Interviewer: The target is a bacterial carrier domain-containing protein, or possibly one domain of it: MTLDRNNLLNYFQKHMGLDTHEIDDETRLFSSGLLDSFSMVDLIFFIEENAKFRVKPTEVNLDNLDSIQRILNFTQARGE

The starting minibinder is: SREEFARIMAKTLGLTVFKEKKILNGEPVIEKEVKEFEKMLDKILGPMTEEEFLDAMEILMDELREIRAKLAQ

Here is the predicted structure of the unmutated complex.
């Protein structure tokens, strides 16, 4: 099972305090400065717990993680 | 750059492990000690290549997984 959009929005709101009414699926989360590198570490472990796979160091990058859509695409590719 | 990003993530993981090890051991997280550890990390990580940063990240991610599993119990 992969993460879905609602799980991810709930996570950002409750655990990172992000105002999810002001973001869409393409909003840059980390390169914009909305979230910091400590939030990225927390996101990685949230992904691992909920998508049931281990994130590799080479996969920790903005291409995979810098927006809701990129995160969903990344977790779906690993979940096949 | 990929090297700079990997450096930032390796440093961030190192700081996280340091703080959460303190918590796991029942020790206080003291900001002065965190800042001193950060300076030491800057010196250690400064000369590393991207490959070395990625190797460090793998070790630190494994360590953090273990710490967080223990804290959740």
């Amino acid at each position: 099972m992969t993460l879905d959009r609602n799980n991810l929005l709930n996570y950002f709101q409750k655990h990172m305090g992000l105002d999810t009414h002001e973001i869409d699926d393409e909003t840059r989360l980390f390169s914009s400065g909305l979230l910091d590198s400590f939030s990225m570490v927390d996101l990685i472990f949230f992904i691992e717990e909920n998508a049931k796979f281990r994130v590799k160091p080479t996969e920790v990058n903005l291409d995979n993680l810098d927006s809701i859509q990129r995160i969903l695409n990344f977790t779906q590719a690993r979940g096949e | 750059s990929r090297e700079e990003f990997a450096r930032i993530m390796a440093k961030t993981l190192g700081l996280t492990v340091f703080k959460e090890k303190k918590i796991l051991n029942g020790e206080p997280v003291i900001e002065k000690e965190v800042k001193e550890f950060e300076k030491m990390l800057d010196k250690i990580l400064g000369p590393m290549t991207e490959e070395e940063f990625l190797d460090a990240m793998e070790i630190l991610m494994d360590e953090l997984r273990e710490i967080r599993a223990k804290l959740a119990q």

Where do they meet?

Designer: Binder helices 1 and 3 cover the target's helical stretch from Ser37 to Glu48 and its segment from Arg54 to Leu62, a largely nonpolar surface with a few charges. Every structure and binding outcome here is computed, not measured.

Interviewer: The first step puts glutamate in place of the binder's Met40 and alanine in place of Gly46. What happens?

Designer: The modelled interface improves, and both edits carry forward. Neither helix 2 position holds a steady target contact, before or after. Alanine may stabilize the helix, but contacts don't explain the gain.

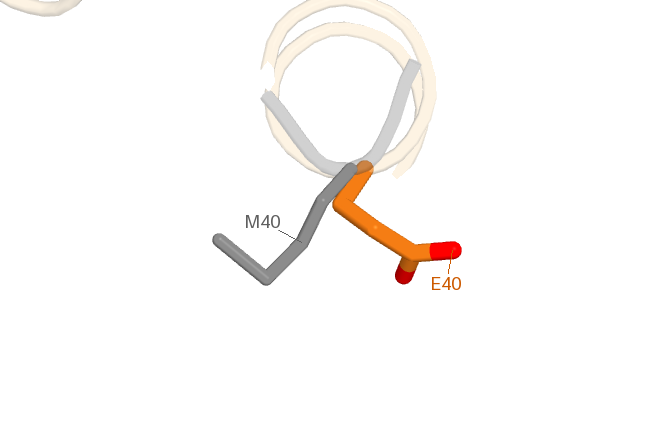
Glutamate in place of binder Met40, with no target residue near enough to draw; close-ups show old side chains gray, new ones orange and target residues blue. These views use one predicted model apiece and draw its polar contacts as dashes; some don't hold up in repeat predictions, and the text doesn't count them.

Interviewer: What about tyrosine in place of Phe5 and methionine in place of Leu15?

Designer: Predicted affinity holds level, so neither is kept. Tyr5 retains target Met40, Asn61 and Leu62 but loses Val60. Met15 rests on target Phe38, as leucine does.

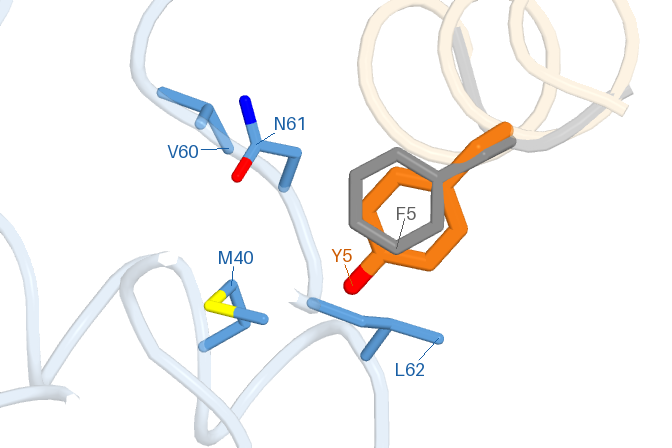
Tyrosine in place of Phe5, with target Met40, Val60, Asn61 and Leu62.

Interviewer: And phenylalanine in place of Leu13, with lysine in place of Arg68?

Designer: The modelled interface is about as good, and the best design so far stands. Phe13 reaches beyond target Val41 to Ile44 and Phe45. Lys68 touches target Phe45 but lacks arginine's salt bridge to Asp42, and binder Met57 loses target Val60. Gains and losses may cancel.

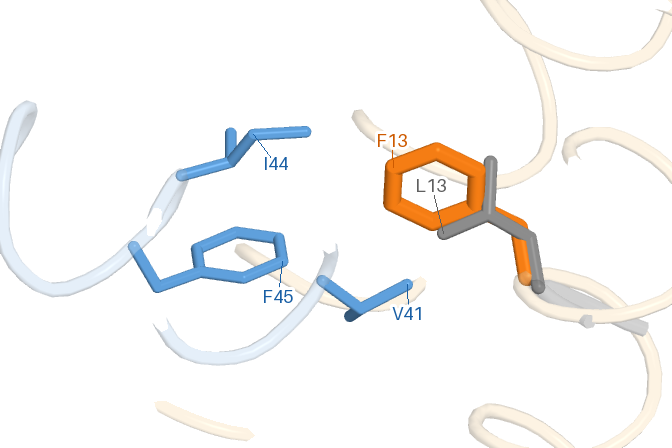
Phenylalanine in place of Leu13, with target Val41, Ile44 and Phe45.

Interviewer: Isoleucine in place of Thr16 and tyrosine in place of Met61?

Designer: That is expected to reduce affinity sharply. Ile16 gains contact with target Phe38 and Val41, but Tyr61 trades target Val55 and Pro57 for Ile44 and Phe45. Binder Thr12 loses target Val41, and binder Arg65 its hydrogen bond to the target's Val55 backbone. The bulky ring may disturb its neighbours.

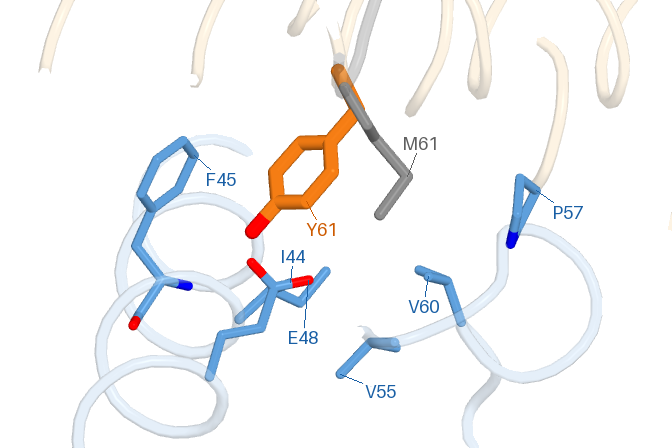
Tyrosine in place of Met61, with target Ile44, Phe45, Val55 and Pro57.

Interviewer: How do valine in place of Glu58 and glutamine in place of Arg65 fare?

Designer: The modelled interface deteriorates. Val58 still meets target Pro57, but Gln65 keeps only target Phe45, giving up the Glu48 salt bridge, the Val55 backbone bond and contact with Arg54. Those losses probably outweigh relief from Arg54's like charge.

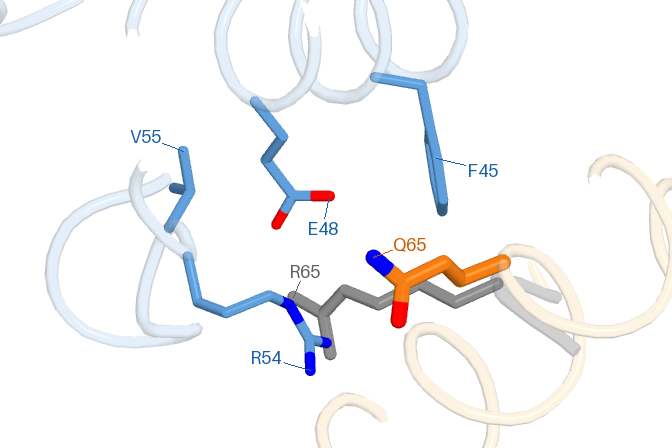
Glutamine in place of Arg65, with target Phe45, Glu48, Arg54 and Val55.

Interviewer: Take glutamine in place of Thr12 and methionine in place of Thr16.

Designer: Predicted affinity falls. Gln12 preserves threonine's contacts, including the hydrogen bond to target Ser37, and Met16 lies against target Phe38 and Val41. However, binder Leu15 loses target Phe38 and binder Met61 loses target Val55, so longer side chains may shift the fit.

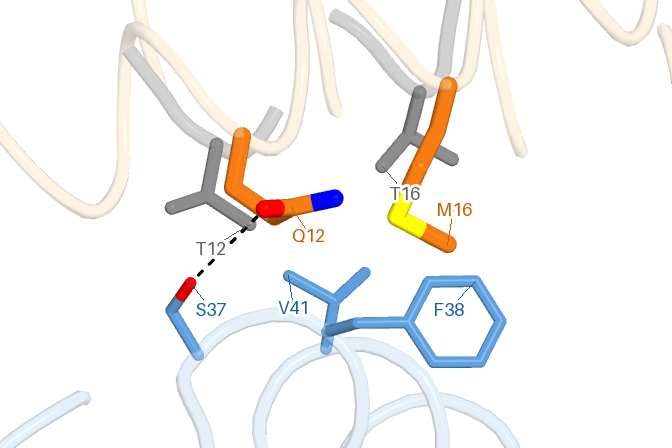
Glutamine in place of Thr12 and methionine in place of Thr16, with target Ser37, Phe38 and Val41.

Interviewer: What follows from glutamate in place of Met9 and isoleucine in place of Met61?

Designer: The pair is expected to reduce affinity. Glu9 brings a charge against target Met40 and loses Val60. Shorter, branched Ile61 leaves target Val55 and Pro57 and only grazes Phe45. Either could be responsible.

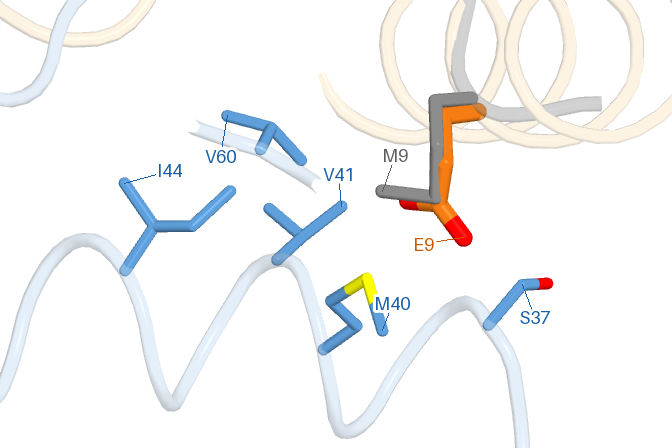
Glutamate in place of Met9, with target Met40, Val41 and Val60.

Interviewer: And arginine in place of Met9, with glycine in place of Leu13?

Designer: The modelled interface deteriorates severely. No reliable arrangement of the complex emerges, so new contacts can't be read. Plausibly, arginine suits the nonpolar patch poorly, while glycine uncovers target Val41 and loosens helix 1.

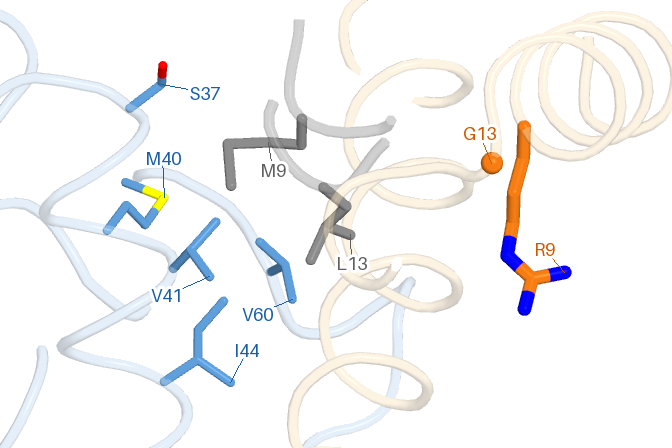
Arginine in place of Met9 and glycine in place of Leu13, laid onto the earlier pose, with target Met40, Val41 and Val60.

Interviewer: Valine in place of Leu54 and isoleucine in place of Leu64?

Designer: Little change in affinity is expected, and neither stays. Smaller Val54 only brushes target Pro57 and Thr58, so leucine's closer fit seems dispensable. Ile64 keeps target Phe45, which binder Met61 now also reaches.

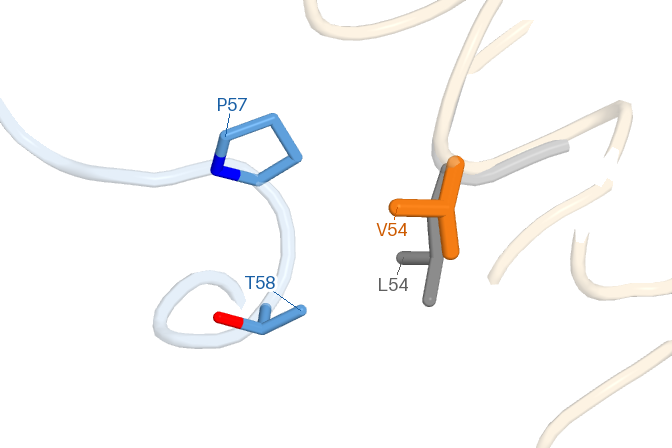
Valine in place of Leu54, with target Pro57 and Thr58.

Interviewer: What about alanine in place of Leu13 and asparagine in place of Leu15?

Designer: Predicted affinity drops steeply. Ala13 no longer reaches target Val41, Asn15 sets a polar amide against target Phe38, and binder Met57 loses target Val60. Helix 1 probably needs nonpolar bulk here.

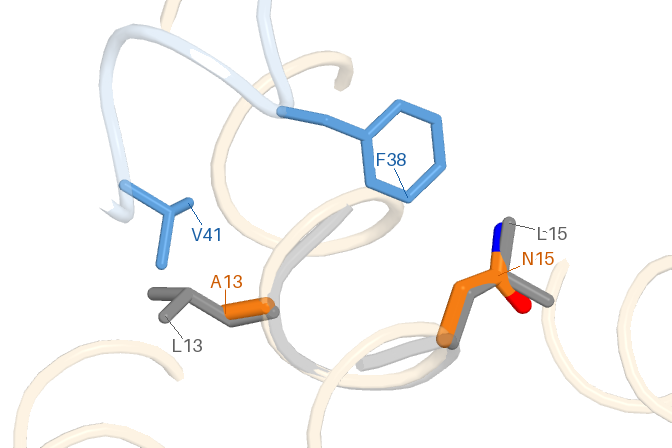
Alanine in place of Leu13 and asparagine in place of Leu15, with target Phe38 and Val41.

Interviewer: This step has lysine in place of Glu3 and phenylalanine in place of Leu13.

Designer: It is expected to enhance affinity, and becomes the best design so far. Phe13 adds target Ile44 to Val41, this time with binder Arg68 intact. Position 3 has no steady target contact either way. The ring's wider coverage may help, but neither edit is isolated.

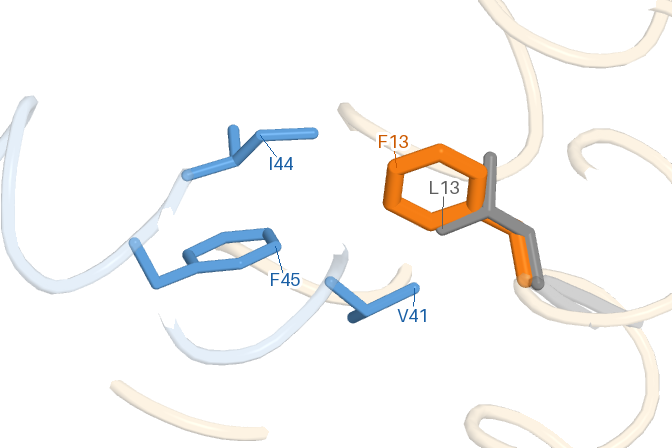
Phenylalanine in place of Leu13, with target Val41, Ile44 and Phe45.

Interviewer: Leucine in place of Met9, with valine in place of Leu54?

Designer: The modelled interface deteriorates. Leu9 keeps target Met40 and Val60, but binder Phe5 loses Val60, and Val54 touches only target Thr58. Since Val54 is tolerated in an earlier step, leucine's branched shape is the likelier cause.

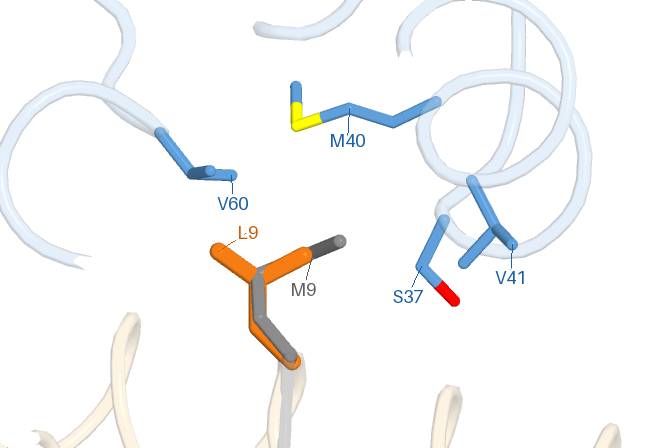
Leucine in place of Met9, with target Met40, Val41 and Val60.

Interviewer: And leucine in place of both Ile8 and Phe13?

Designer: Predicted affinity barely moves, so Ile8 and Phe13 remain. Leu8 sits closer against target Ser37, while Leu13 keeps target Val41 and gives up Ile44. Either these offset each other or the ring adds little.

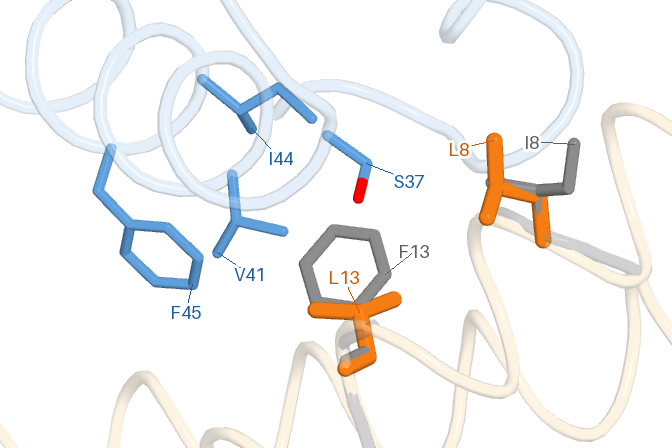
Leucine in place of Ile8 and Phe13, with target Ser37, Val41 and Ile44.

Interviewer: How about asparagine in place of Met9 and phenylalanine in place of Glu58?

Designer: They are expected to reduce affinity. Asn9 swaps methionine's nonpolar contacts for a hydrogen bond to the target's Val60 backbone, while Phe58 stays on target Pro57. Binder Phe5 and Thr12 lose target Val60 and Val41, respectively. A new salt bridge from binder Asp62 to target Arg54 apparently cannot compensate.

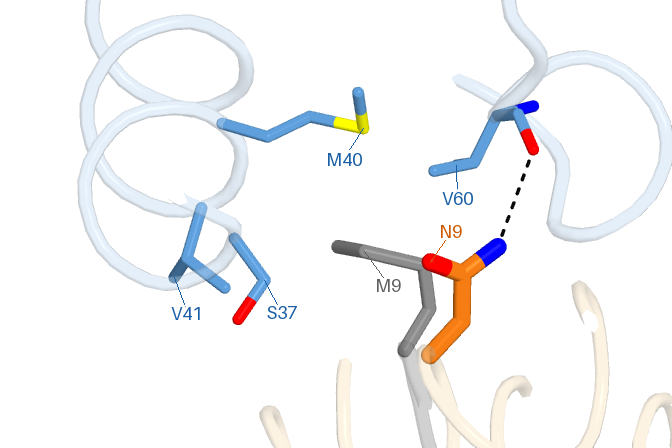
Asparagine in place of Met9, with target Met40, Val41 and Val60.

Interviewer: Leucine in place of both Met9 and Arg68?

Designer: The modelled interface suffers. Leu9 keeps methionine's partners, yet binder Phe5 and Met61 lose target Val60, and binder Phe13 moves from target Ile44 to Phe45. Leu68 retains target Phe45 but cannot pair with Asp42. Both edits may contribute.

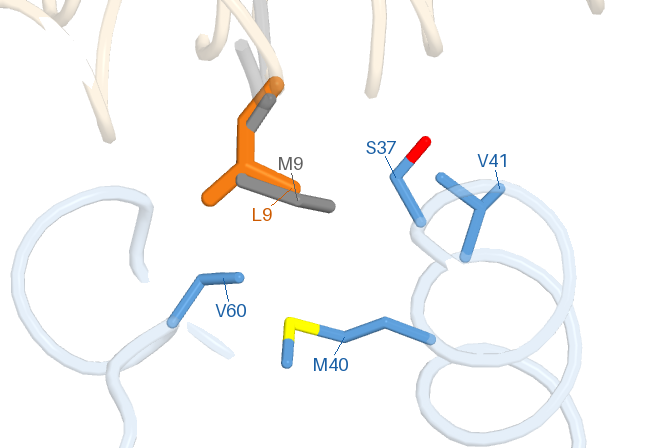
Leucine in place of Met9, with target Met40, Val41 and Val60.

Interviewer: What of histidine in place of Phe5 and isoleucine in place of Leu15?

Designer: Predicted affinity is essentially unchanged, and neither is adopted. His5 loses target Met40 and Leu62, keeps Asn61 and hydrogen-bonds to the Val60 backbone. Ile15 holds target Phe38, and binder Asp62 pairs with target Arg54. Polar contacts may make up for lost packing.

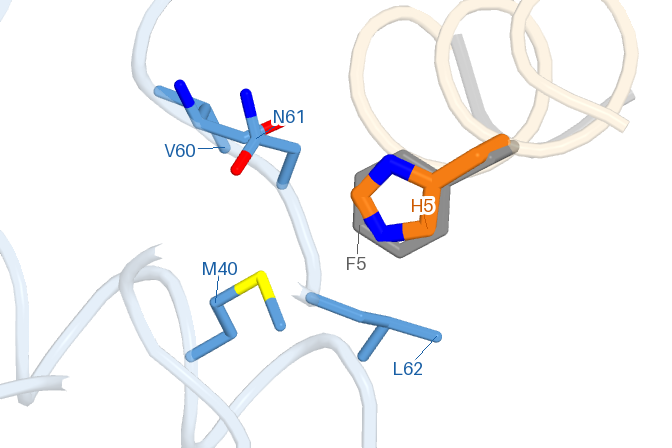
Histidine in place of Phe5, with target Met40, Val60, Asn61 and Leu62.

Interviewer: Lysine in place of both Arg65 and Arg68?

Designer: That is expected to reduce affinity, although the charges are preserved. Both still touch target Phe45. Lys65 keeps the salt bridge to target Glu48 but loses the Val55 backbone bond, and Lys68 loses target Asp42. Binder Asp62 pairs with target Arg54, but arginine's broader hydrogen-bonding group seems to matter more.

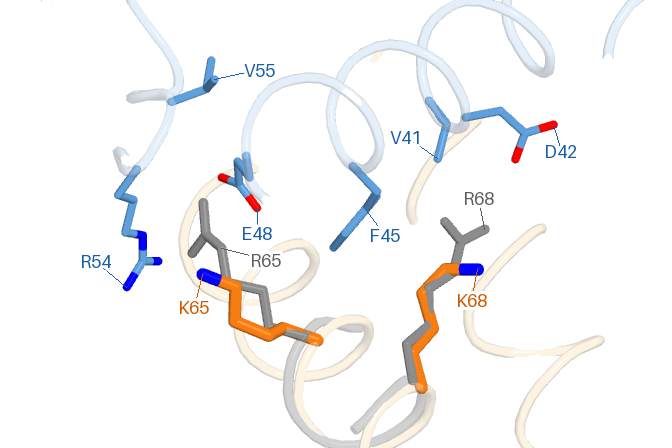
Lysine in place of Arg65 and Arg68, with target Asp42, Phe45, Glu48 and Val55.

Interviewer: And threonine in place of Ile8, with leucine in place of Met57?

Designer: The modelled interface neither improves nor deteriorates, so the best design so far stays. Thr8 skims target Ser37 as isoleucine does, and Leu57 adds target Val60 to Pro57 without evident benefit.

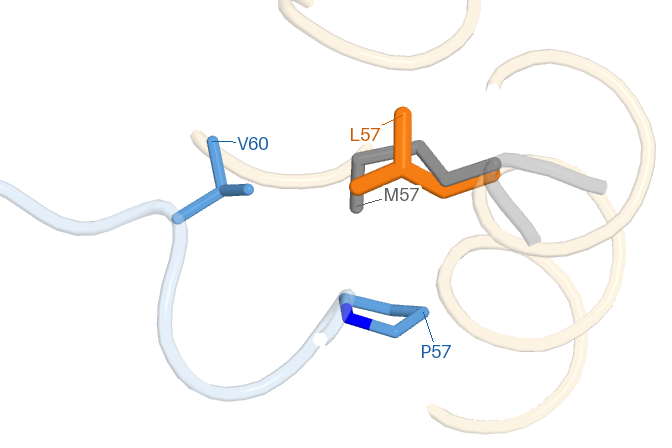
Leucine in place of Met57, with target Pro57 and Val60.

Interviewer: Which design comes out best overall?

Designer: The one carrying Lys3, Phe13, Glu40 and Ala46, with a confidently modelled interface and much better predicted binding than the start: SRKEFARIMAKTFGLTVFKEKKILNGEPVIEKEVKEFEKELDKILAPMTEEEFLDAMEILMDELREIRAKLAQ

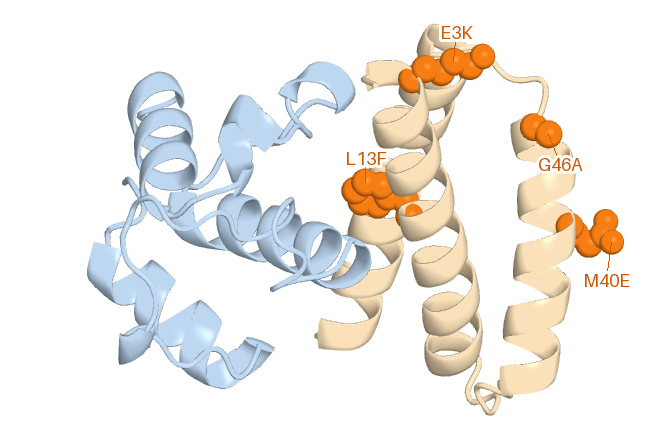
The final complex, target pale blue and binder pale orange, with side chains that differ from the start as orange spheres.

Interviewer: What does this target want from a binder?

Designer: With the caution that edits come in pairs, the predictions favor flexible, nonpolar methionines at binder positions 9 and 61, the first over target Met40 and Val60, the second over Val55 and Pro57. They favor phenylalanine or leucine at 13 against target Val41, a nonpolar residue at 15 against Phe38, and threonine at 12 beside Ser37. Arginine at 65 suits target Glu48 and the Val55 backbone, and, less certainly, arginine at 68 suits Asp42.

Binder positions 5, 8, 54, 57 and 64 tolerate some variation. The predictions argue against charged, polar or branched residues at 9, tiny ones at 13, rings or branching at 61, bulkier residues at 16, and giving up Arg65.